# Reshaping a minibinder against an ImmA/IrrE family metallo-endopeptidase

The starting design is a 94-residue helical minibinder, set against strands and loops of an ImmA/IrrE family metallo-endopeptidase. Nothing here is measured in the lab: every structure and outcome is computed.

Target: MNIKKFANDIANIHDTRNPFHIAAENDIYILYEELGKNLGYFSNLFRIKTIRINDHADPFLKPFICAHELGHALLHPHAGTHAFNRNSFIANCKIEKEANQFAVELLFPDELIAGHPEIDIYNLARTFGIPYQLVYLKSISYGVRHL

Starting binder: SIEELLQRYHDALRRHIKARAAGDDPERQAELFAEKERLRAEFRAEFRRYLRERGLSEDDDDFDEDRYSPEEREKIRLFMAFYNGSMEESLLNR

Modelled complex:
Amino acid sequence: MNIKKFANDIANIHDTRNPFHIAAENDIYILYEELGKNLGYFSNLFRIKTIRINDHADPFLKPFICAHELGHALLHPHAGTHAFNRNSFIANCKIEKEANQFAVELLFPDELIAGHPEIDIYNLARTFGIPYQLVYLKSISYGVRHL
Amino acid sequence: SIEELLQRYHDALRRHIKARAAGDDPERQAELFAEKERLRAEFRAEFRRYLRERGLSEDDDDFDEDRYSPEEREKIRLFMAFYNGSMEESLLNR
């Protein structure tokens, strides 16, 4: 599956890139809880889908956490529960890589980057809450313009 | 079963929220609210019984997690979120 195309299709279907609004339109509960070192969780029990976000996470990171868990909800609804933490930014497993890519493509689309050609991509990503470890995903999927 | 009761409460909750968001007839909204509240009360009573059978209470945040599978811990977490109002708050604050 092309994750960039999927994220853009989801954004077009819902007429928004706001992951909280997309979650609501997909009947997904969003809870804010104490999660220790974990940033978020997705769970699907009894066909009730829930995204939990660490209440103590950096407020600028919370949209990314939501988008990452939304990626699980839409791409991997039956894969079971996996904790999202800072090690997940460099995760090697396919499921976490796809959720990270979905979140990056949803929140940091090519059009946004193209609209700010004078701004360093890492500085732009920071203002939109994209973990710096994941900015390279745009270099691969966006093409040579910013390599 | 507590799972079936959870499903009925969840369905009633979403029906009420949908009617409220659509601005449905006030009398219809009141009927849906009353049904949701009835099922909430039934679920809450059943969840207290579920916890007592396991030596727990709704106020007990310290239980031997090693005694329970990851799946059972997730179930208790979900039931607790419905019990303490977090699920309703999620829908009302959207």
């Amino acid at each position: 599956m092309n994750i960039k195309k999927f994220a853009n299709d989801i954004a077009n279907i819902h007429d928004t890139r706001n992951p909280f609004h997309i979650a609501a339109e997909n009947d997904i509960y969003i809870l804010y809880e104490e999660l220790g070192k974990n940033l978020g969780y997705f769970s699907n029990l009894f066909r009730i889908k829930t995204i939990r976000i660490n209440d103590h996470a950096d407020p600028f990171l919370k949209p990314f956490i939501c988008a990452h868990e939304l990626g699980h909800a839409l791409l991997h609804p039956h894969a079971g529960t996996h904790a999202f933490n800072r090690n997940s930014f460099i995760a090697n497993c396919k499921i976490e890589k796809e959720a990270n890519q979905f979140a990056v493509e949803l929140l940091f689309p090519d059009e946004l980057i193209a609209g700010h050609p004078e701004i360093d991509i890492y500085n732009l990503a920071r203002t939109f809450g994209i973990p710096y470890q994941l900015v390279y995903l745009k270099s691969i999927s966006y093409g040579v313009r910013h390599l | 079963s507590i799972e079936e009761l959870l499903q009925r409460y969840h369905d009633a909750l979403r029906r009420h929220i949908k009617a409220r968001a659509a601005g449905d007839d006030p009398e219809r909204q009141a009927e849906l609210f009353a049904e949701k509240e009835r099922l909430r009360a039934e679920f809450r009573a059943e969840f207290r019984r579920y916890l007592r059978e396991r030596g727990l209470s709704e106020d007990d945040d310290d239980f031997d997690e090693d005694r329970y599978s990851p799946e059972e811990r997730e179930k208790i977490r979900l039931f607790m979120a419905f019990y303490n109002g977090s699920m309703e708050e999620s829908l009302l604050n959207r």

The binder's first and third helices close around the target's F46, with neighboring contacts to L45 and I48. Binder residues H10, F82, M87 and L91 gather around target Y29. Binder Q7 and S90 hydrogen-bond to the target backbone at F46 and I30, respectively, and R14 forms a salt bridge with target D27.

Each design below is compared with the parent sequence, the best one so far. Substitutions always refer to the binder.

## 1. L6A/H10S

Assuming the binder acquires L6A/H10S, the complex is predicted to be more stable. Both side chains shrink on helix 1. A6 gives up leucine's contact with target F46 and only grazes I48, while S10 preserves the hydrogen bond to target Y29. Binder Q7 now rests against F46, L78 reaches I48, and K18 pairs with target D27, although E74 loses its hydrogen bond to target T81. Less bulk may let the helices seat better. Both substitutions enter the parent sequence.

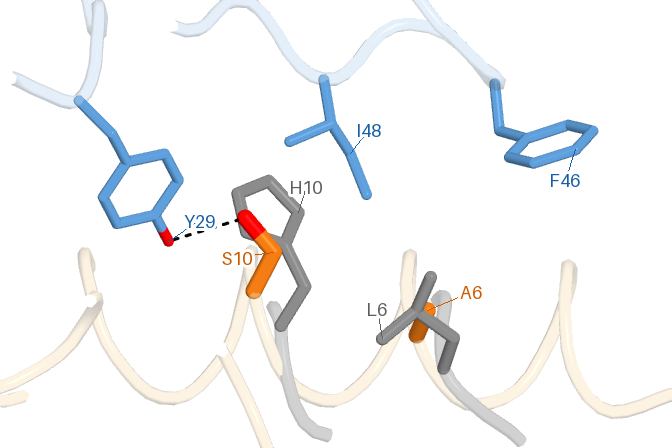
H10S and L6A beside target Y29, F46 and I48, with old side chains gray, new ones orange and target residues blue. Throughout, dashed lines are the polar contacts of just the one model drawn; the description keeps to bonds found in a majority of the models.

## 2. E3M/A81E

From what the model says, E3M/A81E likely diminishes binding sharply. M3 on helix 1 spreads across target L45, F46 and I48, but binder L78 and F79 lose F46. On helix 3, E81 gains a salt bridge to target R52 while approaching the like-charged E33. Crowding around F46 or charge repulsion could outweigh the added contacts.

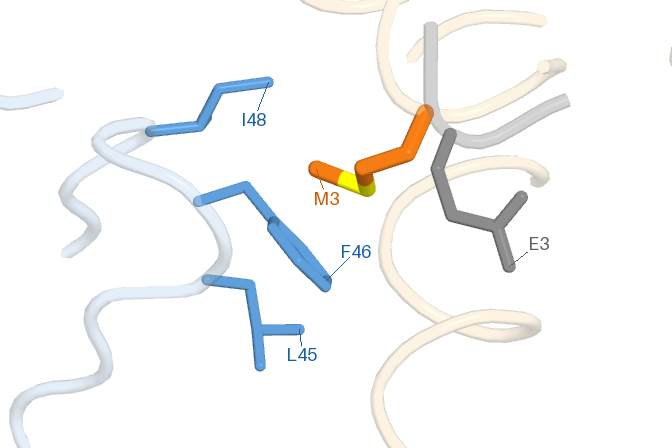
E3M near target L45, F46 and I48.

## 3. L13Y/L91Y

If L13Y/L91Y goes ahead, the parent sequence is expected to be the far better binder. In the parent, L13 on helix 1 brushes target Y29 and L91 on helix 4 lies against it. The variant cannot be placed reliably, so overcrowding by the larger rings is only a guess.

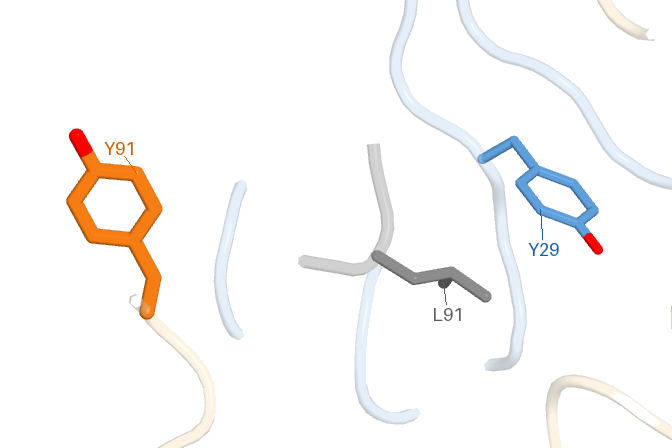
L91Y beside target Y29, with the variant laid onto the parent's pose.

## 4. L78A/F79I

The design carrying L78A/F79I falls far below the parent in predicted binding. On helix 3, L78 normally covers target L45, F46 and I48, and F79 also meets F46. No dependable pose emerges, but trimming both plausibly removes much of the hydrophobic cradle for that exposed ring.

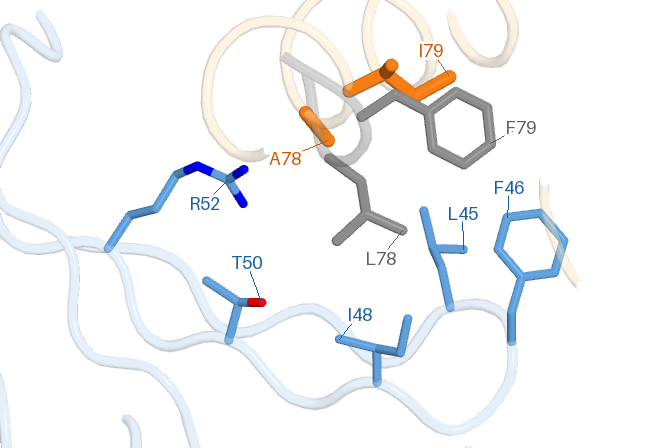
L78A and F79I laid onto the parent's pose, near target L45, F46, I48, T50 and R52.

## 5. S10P/L91S

With S10P/L91S, the modelled complex is much less stable. P10 touches target F46 instead of bonding to Y29, and S91 abandons leucine's contact with Y29. Binder Q7 and L78 also lose their hold on F46. Proline may distort helix 1, while serine offers little nonpolar surface to an aromatic ring.

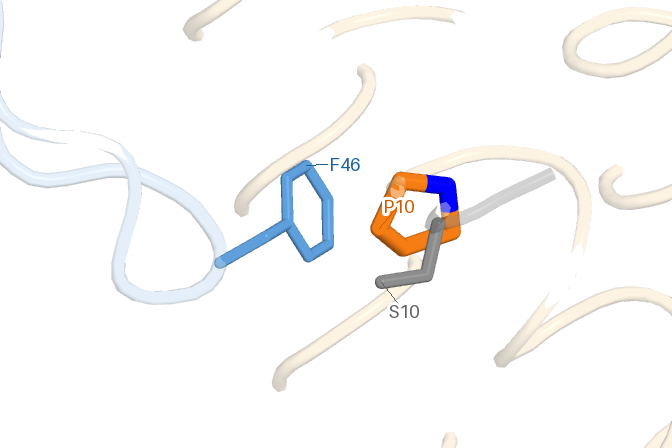
S10P near target F46, with the old binder laid onto the new pose.

## 6. K75V/F82A

The model suggests K75V/F82A has little effect on binding. On helix 3, V75 touches target L45 as well as F46, while A82 relinquishes target Y29 and I48. Helix 1 picks up interactions with target R47 through E3 and Q7, but others lapse, including binder K18's salt bridge. Gains and losses may cancel, and the parent stays.

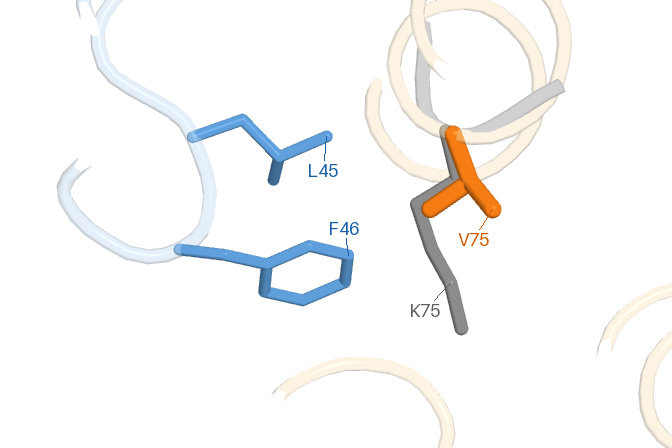
K75V beside target L45 and F46.

## 7. E65L/R94Q

Once E65L/R94Q goes in, the parent is predicted to be outperformed. Loop position 65 makes no lasting target contact with either side chain, and the terminal Q94 lies against target A24 as arginine did. Binder R77 gains a backbone hydrogen bond with target R52, but the contacts do not clearly explain the improvement. Both substitutions are carried forward.

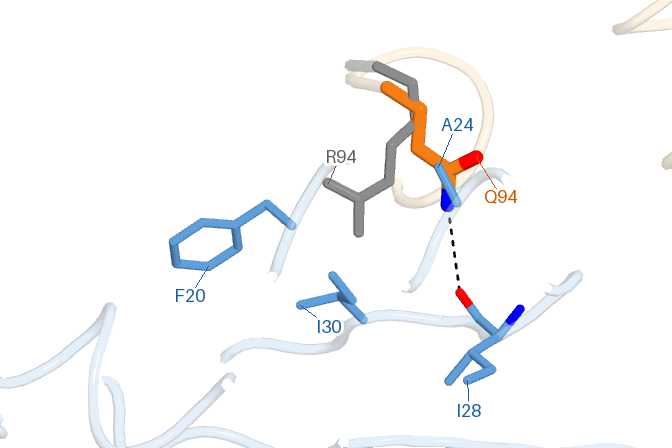
R94Q near target F20, A24, I28 and I30.

## 8. E3S/K18R

This design, carrying E3S/K18R, roughly matches the new parent in predicted binding. S3 still touches target F46, and R18 preserves the salt bridge with target D27. Both helix 1 positions appear to keep their roles, and the parent is retained.

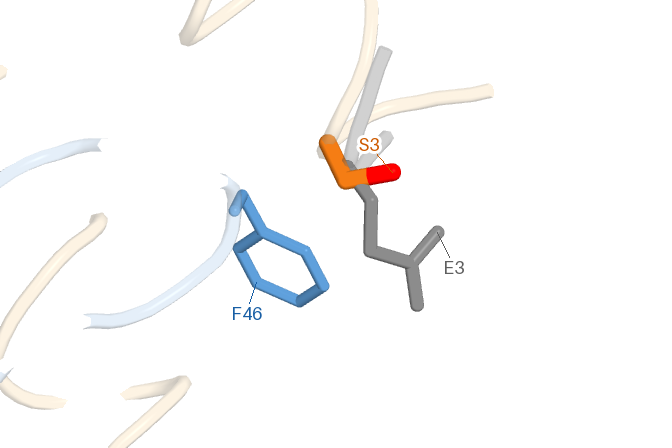
E3S beside target F46.

## 9. S10E/E74T

Given S10E/E74T, the complex is expected to be far less stable. E10 keeps the hydrogen bond to target Y29 and adds contact with its ring. T74 on helix 3 settles against target L45, which glutamate only skimmed. Despite further gains nearby, binder L78 loses target I48 and F82 loses Y29. A longer, charged residue at 10 may disrupt this hydrophobic cluster, though T74 could contribute.

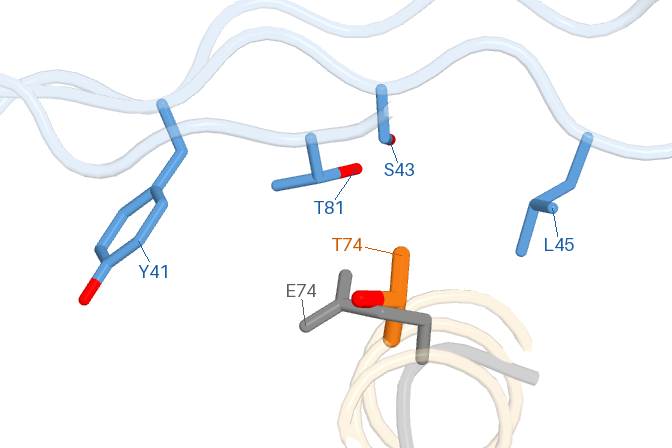
E74T near target Y41, S43, L45 and T81.

## 10. S10R/L78M

By the model's account, S10R/L78M likely weakens binding greatly. It replaces both the small hydrogen-bonding partner of target Y29 and the leucine spanning target L45, F46 and I48. The variant's placement is uncertain. Arginine may be too large here, or flexible methionine a poor replacement for branched leucine.

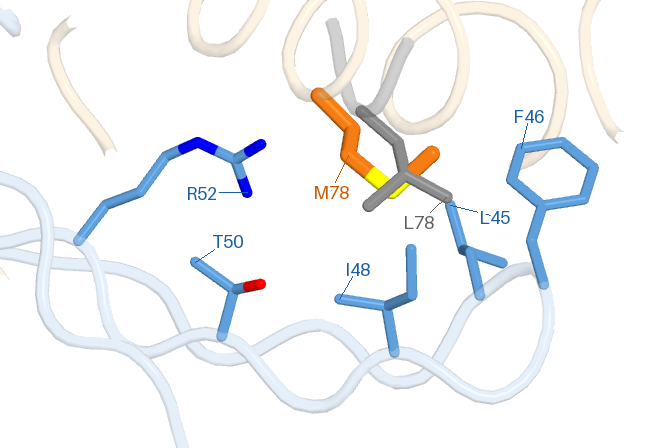
L78M laid onto the parent's pose, near target L45, F46, I48, T50 and R52.

## 11. A6F/Q7E

If A6F/Q7E is introduced, the parent remains much the stronger predicted binder. F6 reaches target F46 and I48, but E7 loses the hydrogen bond to F46's backbone. Glutamate lacks glutamine's amide donor, which could explain that loss. Further along helix 1, S10 loses its bond to target Y29 and R14 its bond to the D27 backbone, suggesting that the added ring may displace the helix.

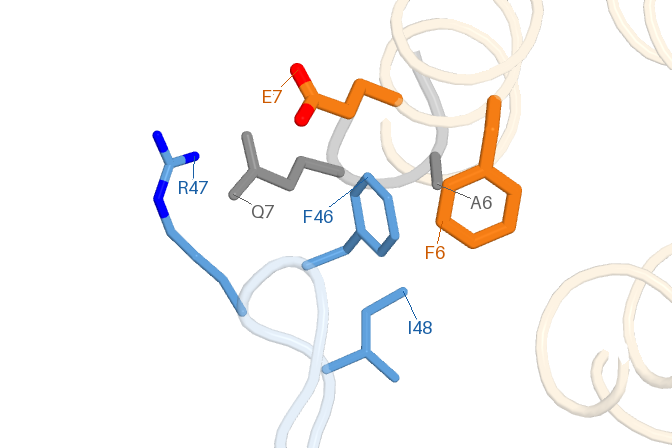
Q7E and A6F beside target F46, R47 and I48.

## 12. R14H/N84D

The R14H/N84D design is about level with the parent in modelled binding. H14 stays against target D27 and Y29, trading arginine's salt bridge and backbone hydrogen bond at D27 for a hydrogen bond to Y29. Position 84 on helix 3 has no persistent target contact either way. The arginine seems replaceable, perhaps because binder K18 still pairs with D27. The parent stays.

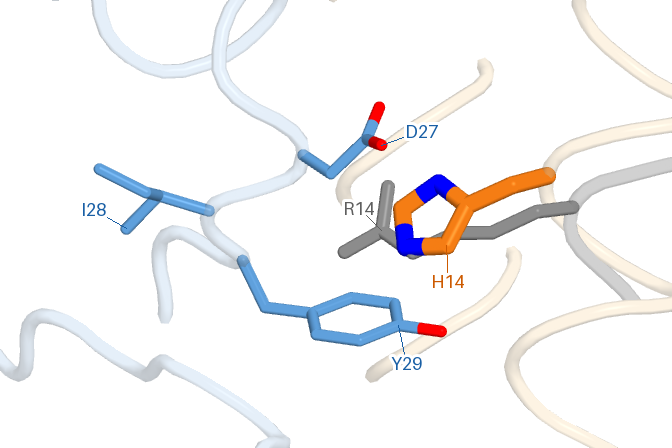
R14H near target D27, I28 and Y29.

## 13. L13K/Q94I

Should the binder acquire L13K/Q94I, the predicted complex becomes far less stable. The parent's L13 only grazes target Y29, and Q94 rests on target A24. With no trustworthy pose, contacts cannot explain the drop. Both unfavorable designs that replace L13 hint at a supporting role for it, but neither isolates it.

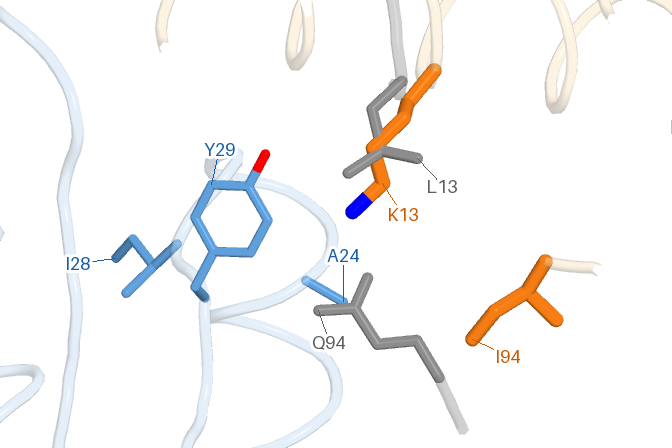
L13K and Q94I laid onto the parent's pose, near target A24, I28 and Y29.

## 14. E3K/K18R

According to the model, E3K/K18R likely leaves binding about unchanged. K3 touches target F46, and R18 again pairs with target D27. Alongside R18, serine and lysine both serve at position 3, so its charge seems to matter little. The parent is kept.

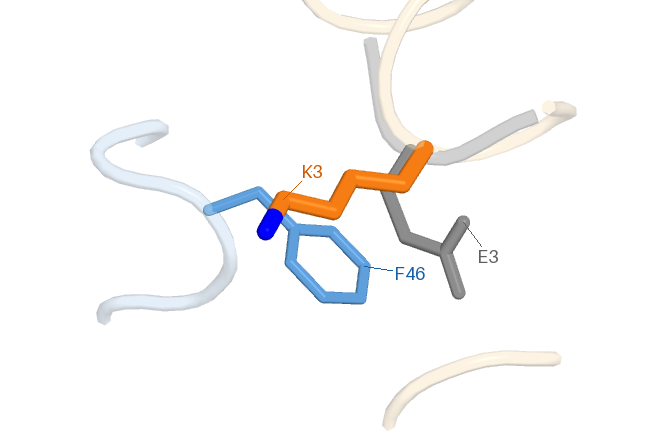
E3K beside target F46.

## 15. Q7E/F82I

With Q7E/F82I in place, the parent is expected to be the better binder. E7 leaves target F46 and its backbone for a salt bridge with R47. I82 loses target Y29 and I48, and binder L78 slips off target L45. Since alanine at 82 is tolerated alongside K75V, suspicion falls on Q7E, which loses the backbone bond in both designs containing it.

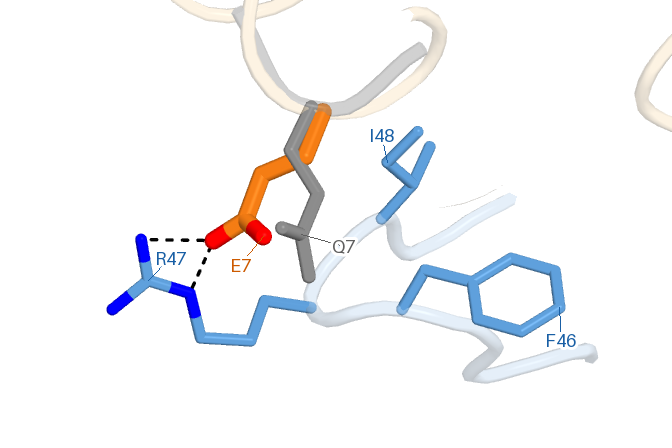
Q7E near target F46, R47 and I48.

## What this target wants

The best design is the seventh, combining L6A/H10S/E65L/R94Q. Its predicted binding is far better than the start's, and its interface is modelled with confidence.

Final binder: SIEELAQRYSDALRRHIKARAAGDDPERQAELFAEKERLRAEFRAEFRRYLRERGLSEDDDDFDLDRYSPEEREKIRLFMAFYNGSMEESLLNQ

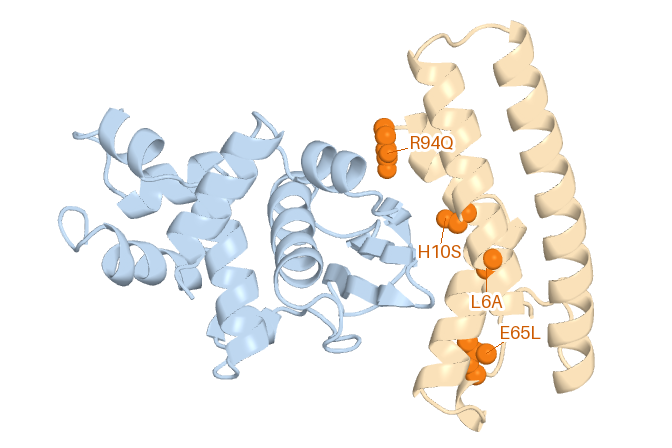
The final complex, with the target pale blue, the binder pale orange and side chains differing from the start as orange spheres.

Because substitutions come in pairs, individual preferences remain inferences. The predictions favor hydrophobic cover for target L45, F46 and I48, centered on binder L78 and supported by F79. Around target Y29, they favor retaining binder L91 and L13, with M87 and F82 completing the contact, although F82 can be spared in one context.

On helix 1, they favor a small residue at 6, glutamine at 7 to bond with the target backbone, and a small hydrogen-bonding residue at 10. Lysine or arginine at 18 suits target D27, while position 3 accepts varied polar side chains and 14 accepts arginine or histidine. L65 and Q94 are favored together, for unclear reasons.

The predictions argue against bulk at 6, glutamate at 7, proline or long charged residues at 10, and trimming 78 and 79 together. New contacts, even salt bridges, seem to offer little when they disturb the fit around target F46 and Y29.